Client: The target is a histidine phosphatase family protein from Acidimicrobiales.

Target sequence: MVEPRYMPRSTMLHLVRHADAGSRTAWVGNDFERPLDEHGRLQAEAIGAALASRPVRRILSSPYVRCVDTVVPLGRILDLPVETCDELAEGSYVNSAFELLGSLASAEGDAVLCSHGDVIPGLLWVLDRYGLDIGELGRCKKGSIWELEVRDGRIVGAAYRHPRTFGA

Starting nanobody: QVQLQESGGGLVQAGGSLRLSCAGSGRGISLAGMAWFRQAPGKEREFVSSIRFSDDKTVYRDSVKGRFTIARDNAANAVYLQMNSLKPEDTAVYYCAALLEDSVDFYWGQGTQVTVSS

Computed backbone of the complex, before any changes:
Amino acid sequence: MVEPRYMPRSTMLHLVRHADAGSRTAWVGNDFERPLDEHGRLQAEAIGAALASRPVRRILSSPYVRCVDTVVPLGRILDLPVETCDELAEGSYVNSAFELLGSLASAEGDAVLCSHGDVIPGLLWVLDRYGLDIGELGRCKKGSIWELEVRDGRIVGAAYRHPRTFGA
Amino acid sequence: QVQLQESGGGLVQAGGSLRLSCAGSGRGISLAGMAWFRQAPGKEREFVSSIRFSDDKTVYRDSVKGRFTIARDNAANAVYLQMNSLKPEDTAVYYCAALLEDSVDFYWGQGTQVTVSS
Repeated sequence: MVEPRYMPRSTMLHLVRHADAGSRTAWVGNDFERPLDEHGRLQAEAIGAALASRPVRRILSSPYVRCVDTVVPLGRILDLPVETCDELAEGSYVNSAFELLGSLASAEGDAVLCSHGDVIPGLLWVLDRYGLDIGELGRCKKGSIWELEVRDGRIVGAAYRHPRTFGA
Repeated sequence: QVQLQESGGGLVQAGGSLRLSCAGSGRGISLAGMAWFRQAPGKEREFVSSIRFSDDKTVYRDSVKGRFTIARDNAANAVYLQMNSLKPEDTAVYYCAALLEDSVDFYWGQGTQVTVSS
């Protein structure tokens, strides 16, 4: 029996910024409940398709409706619940989100974390401080994915995926 | 803990300039870096620029590259953001943020309003 010479790919953590949700000033009601717009719903389907081939064990989201709805298609494809986490909400304390990220890095399998344009760059800025080459820290388009590579329970790499790269 | 005080916001006409400053205070603090975020009316808070204190590496969001410059003031645990060629789309509350050197503690300032009129 020949032993494999190839090691399995690294675990990935996927930081997803919620998809397009229209204008806050045009929305009547609580911003917490502002839904995805038509384009955002198409982006959510594309995100689900793009991540469906990964060994995702958990799907976590800010409790904001636009964040939850961004990852509902993935949850449907993989038959996984979308778990809401206050740590991922807009304006949250970035240290709490970072602790959550660390716990997921120590677990088996991929995780998806859907959040906002303040939390995601904040997390990347913390990782940059530890010497991680994050390249284009300033990029965080709606519907984009930052992919964090994990080895031995530590985040060792980061790569940005613009929404265009997966049809969104 | 760390207290951050932003200053320099105000009203300016399109094409004009403003300089924002942020100073960190607190006994015995050592910062690993500082950053600016902004929140425009009807939008989410988003990253603008950062500087890492160990090597002065700077990062900018694409829409401000070439117009905004972040720099540190070594003597004061402080940064400034020089904003040139301002556009109405730059109208926002600008928040300073700081990261401590010896922990993952991350602190926000209270924000300063920048309004760019046509």

Consultant: Every structure and binding outcome here is computed, and none is measured.

Client: The first candidate is L99V, in the binder's CDR3 loop. The leucine rests against target W125, V126 and R129. What happens?

Consultant: Predicted binding is about the same, so the starting design remains our template, the best so far. The modelled complex is too uncertain to show what valine touches.

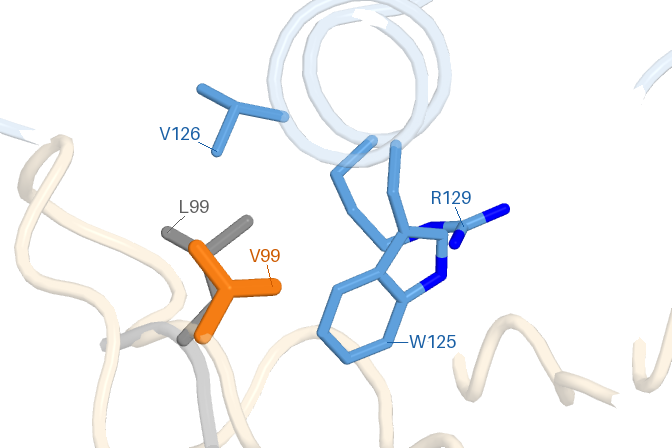
L99V beside target W125, V126 and R129, with the old side chain gray, the new one orange and target residues blue. These views use one predicted model apiece and draw its polar contacts as dashes; some don't hold up in repeat predictions, and the text doesn't count them.

Client: And L100W next door, where the leucine only grazes target R129?

Consultant: Predicted binding hardly moves, and the template stays. Tryptophan also just grazes R129, so its bulk seems to add little. Some framework contacts drop out elsewhere.

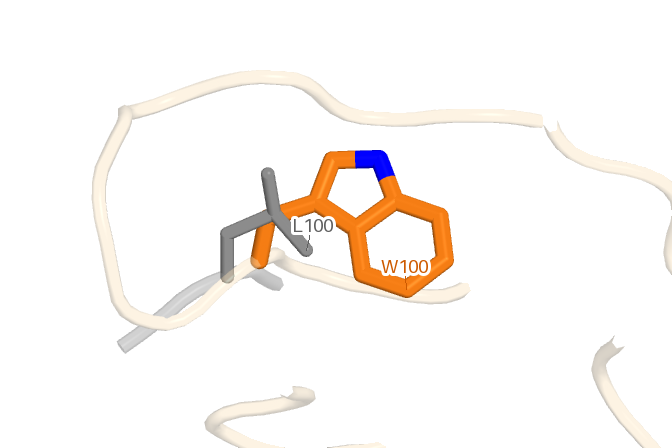
L100W, with no target residue near enough to draw.

Client: What about G33V in CDR1? The glycine lightly touches target W125.

Consultant: Predicted binding is weaker, so glycine stays. No reliable pose emerges, though valine may crowd the site or strain a backbone that suits glycine.

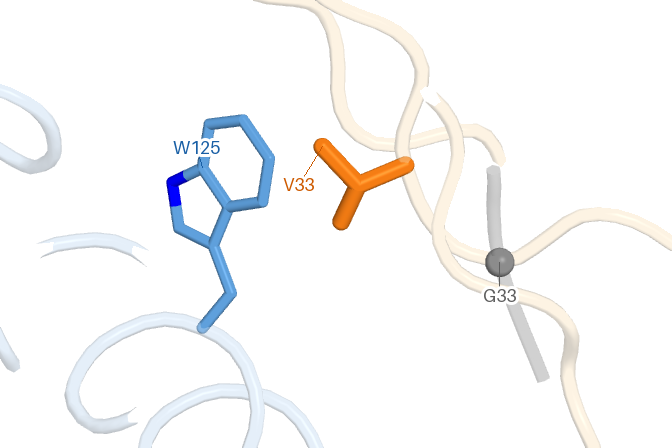
G33V beside target W125.

Client: F106I changes a CDR3 phenylalanine that lies against target V94 and W125 and has a backbone hydrogen bond to N95.

Consultant: This gives stronger predicted binding and becomes the template. Isoleucine keeps V94 and W125 and adds target G122, although the N95 bond and some packing elsewhere disappear. A compact, branched side chain may fit this helical surface better than a ring.

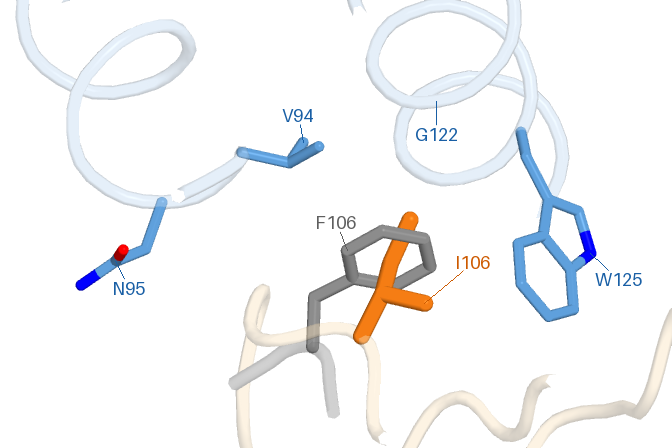
F106I among target V94, N95, G122 and W125.

Client: How does G33V fare on this template, again replacing the glycine that skims target W125?

Consultant: Predicted binding is much weaker, and the change is dropped. The pose is again unreliable, but losses on both templates suggest that valine is a poor fit here.

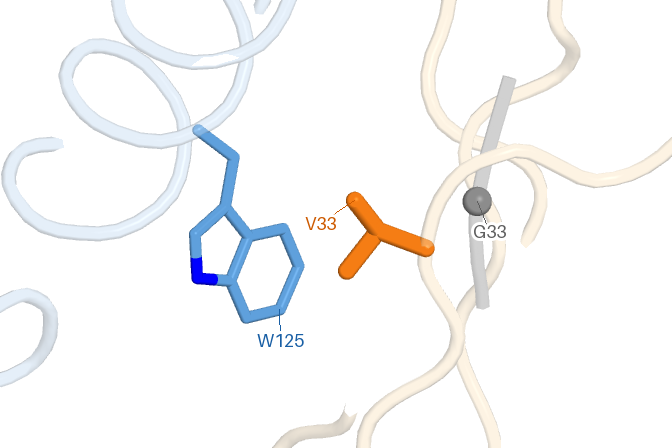
G33V next to target W125.

Client: A32S alters a CDR1 alanine that sits against target R129.

Consultant: Predicted binding is essentially unchanged, as is the template. Serine keeps the same contact, and its hydroxyl apparently gains nothing.

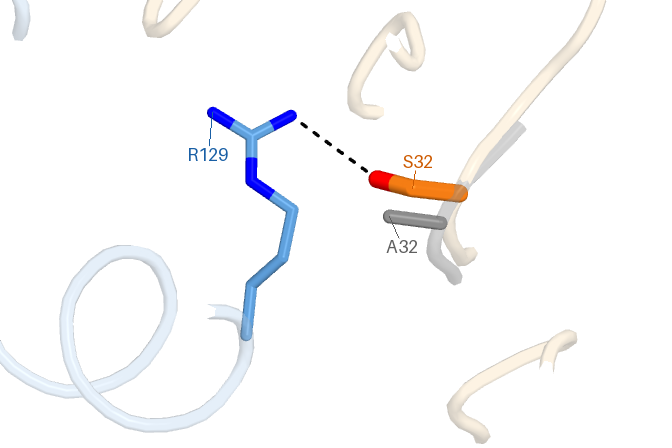
A32S beside target R129.

Client: The next candidate combines V59T, L99F and D105N. In CDR2, V59 meets target L137. In CDR3, L99 meets target W125, V126 and R129, while D105 brushes target N95.

Consultant: Together they weaken predicted binding, and none is kept. There is no dependable pose to interpret. Phenylalanine could be too bulky, or threonine too polar beside L137, but the effects cannot be separated.

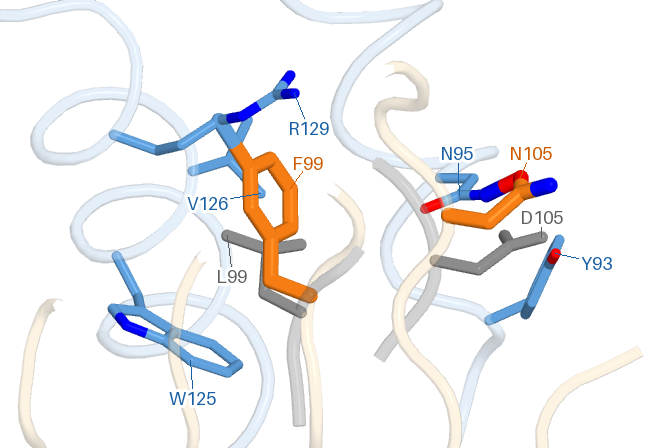
L99F and D105N with target Y93, N95, W125, V126 and R129.

Client: What does R52K do in CDR2? The arginine forms a salt bridge with target D128 and hydrogen-bonds to its backbone.

Consultant: It makes predicted binding weaker, so arginine stays. Lysine preserves the salt bridge but loses the backbone bond. Arginine's broad, multi-donor tip probably serves both roles more easily.

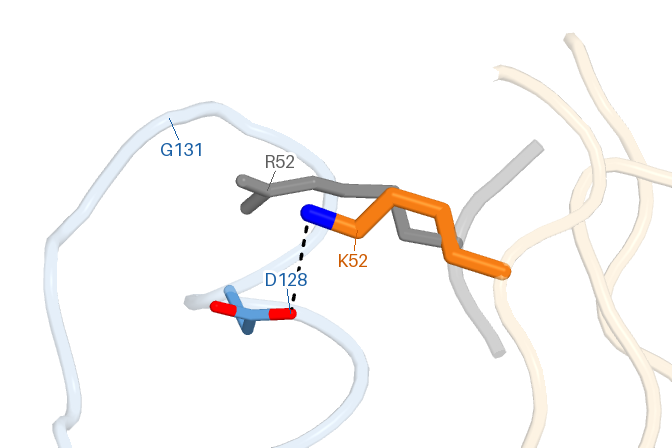
R52K near target D128 and G131.

Client: L99V returns, now with I106 present, shortening the leucine that contacts target W125, V126 and R129.

Consultant: This time predicted binding is weaker, and the template holds. Valine reaches W125 and R129 but misses V126. That lost packing, or branching close to the backbone, may be costly in this version of the loop.

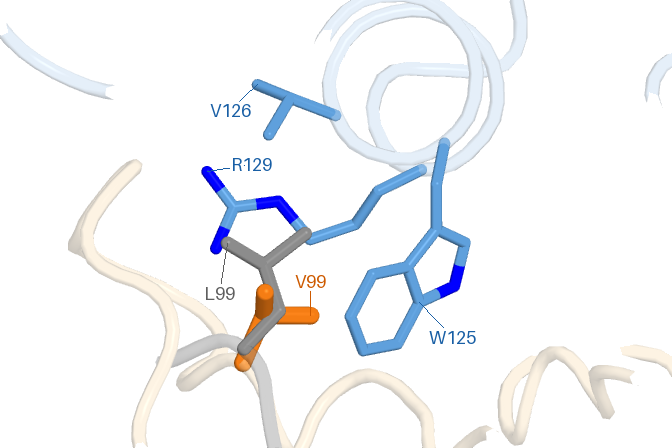
L99V with target W125, V126 and R129.

Client: Suppose R52K comes with D102V and S103I in CDR3. R52 bonds to target D128, D102 grazes target R129, and S103 has a backbone hydrogen bond to R129.

Consultant: Predicted binding comes out about level, so the template is retained. K52 keeps the salt bridge and leans on D128, V102 still grazes R129, and I103 has no lasting contact. Since R52K alone hurts, the other changes may compensate, though their contacts do not show how.

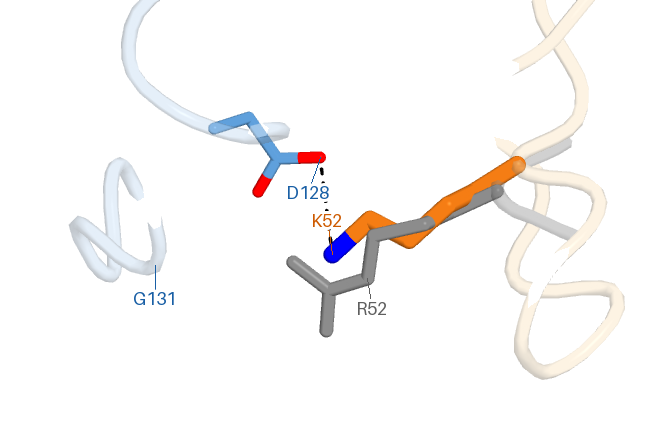
R52K beside target D128 and G131.

Client: Next are L99G and V104P, both in CDR3. The leucine lies on target W125, V126 and R129, and the valine on target N95, F98 and V126.

Consultant: Predicted binding is much stronger, making this the template. Glycine only skims W125 and R129, while proline retains the valine's partners. Backbone hydrogen bonding to R129 shifts from binder L100 and E101 to D105. Flexible glycine and rigid proline may let the loop settle into a better shape, but neither can be credited alone.

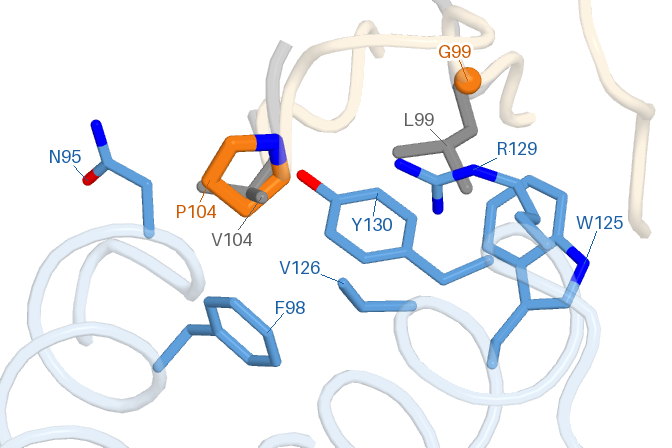
L99G and V104P with target N95, F98, W125, V126, R129 and Y130.

Client: What about L100K? That leucine still makes only glancing contact with target R129.

Consultant: The candidate has stronger predicted binding and takes over as the template. K100 makes a backbone hydrogen bond to R129, while binder A32 loses its contact there. Because the bond involves backbone, lysine may help indirectly, through loop shape or better tolerance of solvent.

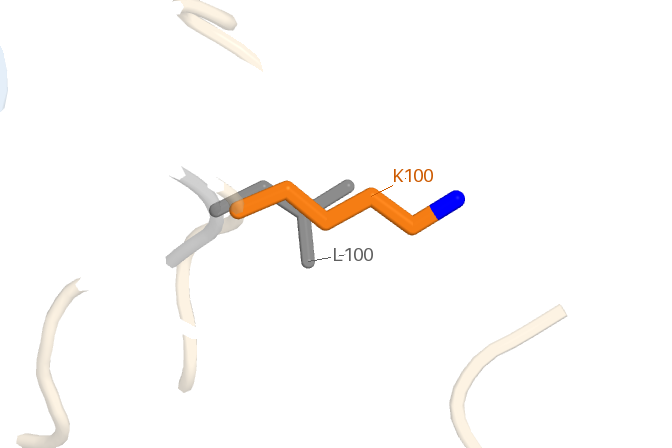
L100K, with no target residue close enough to show.

Client: Now take A97V, G99E and S103A in CDR3. A97 rests on target W125, G99 skims W125 and R129, and S103 has backbone hydrogen bonds to target R129 and Y130.

Consultant: Predicted binding turns far weaker, and all are discarded. V97 keeps W125, and E99 lies against target W125, V126 and R129, even forming a salt bridge with R129. However, A103 loses steady contact, and binder E44 gives up several interactions. Filling position 99 may displace the binder, though any of these changes could contribute.

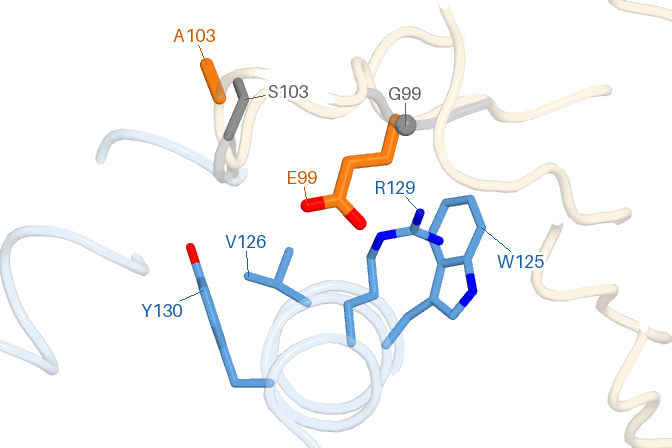
G99E and S103A near target W125, V126, R129 and Y130.

Client: And G99W alone, replacing the glycine that brushes target W125 and R129?

Consultant: Much weaker predicted binding follows, so glycine stays. The complex cannot be placed with confidence. Plausibly, this loop leaves no room for the large ring.

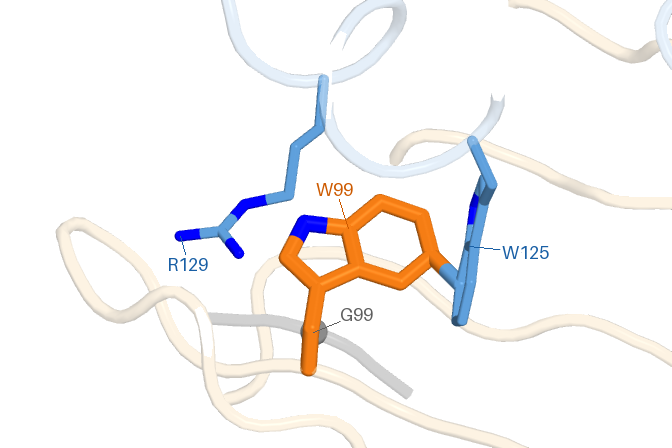
G99W beside target W125 and R129.

Client: Another candidate has D55N in CDR2 with E101R and D102T in CDR3. Neither D55 nor E101 has a steady partner, and D102 just reaches target Y130.

Consultant: Predicted binding is stronger, and all three enter the template. N55 remains unengaged, R101 grazes target R129 and Y130, and T102 grazes Y130. Meanwhile, binder R52 gains packing against target D128 and G131 and a hydrogen bond to the L132 backbone. Shedding negative charge may ease the approach to acidic target D128 and D133, but no single change is isolated.

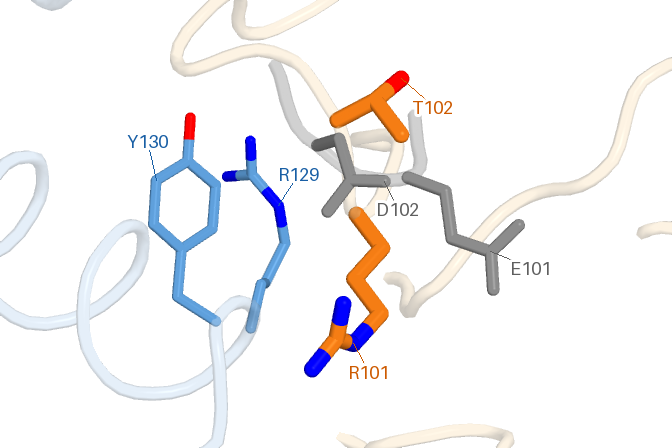
E101R and D102T near target R129 and Y130.

Client: What happens with G99M, at the glycine lightly touching target W125 and R129?

Consultant: Predicted binding is far weaker, and the template stands. Methionine packs against target W125, V126 and R129, yet binder R52 loses target G131 and L132, and binder K57 loses its salt bridge to target D133. With P104 present, a long side chain here seems to gain local packing at the expense of the wider fit.

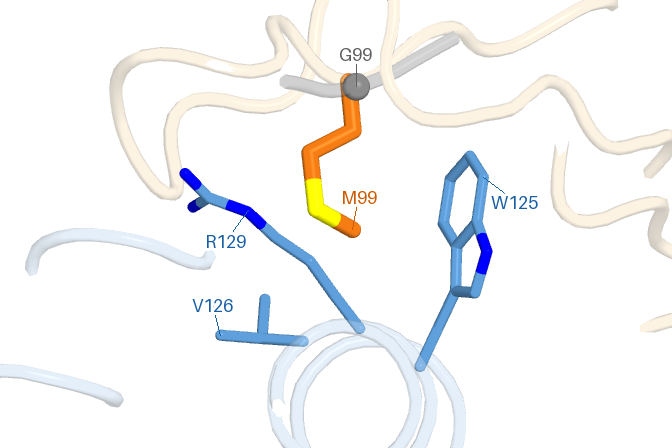
G99M with target W125, V126 and R129.

Client: Which design is best overall?

Consultant: The one carrying D55N, L99G, L100K, E101R, D102T, V104P and F106I. Its predicted binding is much stronger than the starting nanobody's, and its interface is modelled with confidence.

Final sequence: QVQLQESGGGLVQAGGSLRLSCAGSGRGISLAGMAWFRQAPGKEREFVSSIRFSNDKTVYRDSVKGRFTIARDNAANAVYLQMNSLKPEDTAVYYCAAGKRTSPDIYWGQGTQVTVSS

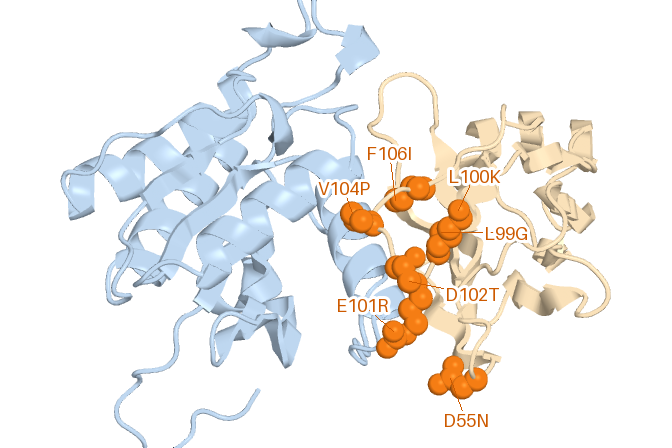
The whole final complex, with the target pale blue, the binder pale orange and side chains that differ from the start as orange spheres.

Client: So what does this target want from a binder?

Consultant: The predictions favor compact nonpolar CDR3 side chains against its helices: A97 on target W125, P104 on target N95, F98 and V126, and I106 on target V94 and W125. They favor G99 paired with P104, and lysine at 100, in a loop where K100, S103 and D105 make backbone hydrogen bonds to target R129.

In CDR2, they favor arginine at 52, which joins K57 in pairing with target D128 and D133. Binder F47 and V59 cover target L137, E44 pairs with target R17 and R66, and D62 pairs with target R139, though no candidate tests these individually.

The predictions argue against valine at binder position 33, lysine alone at 52, and large side chains at 99. Extra contacts at one position do not ensure stronger predicted binding when the rest of the interface loosens.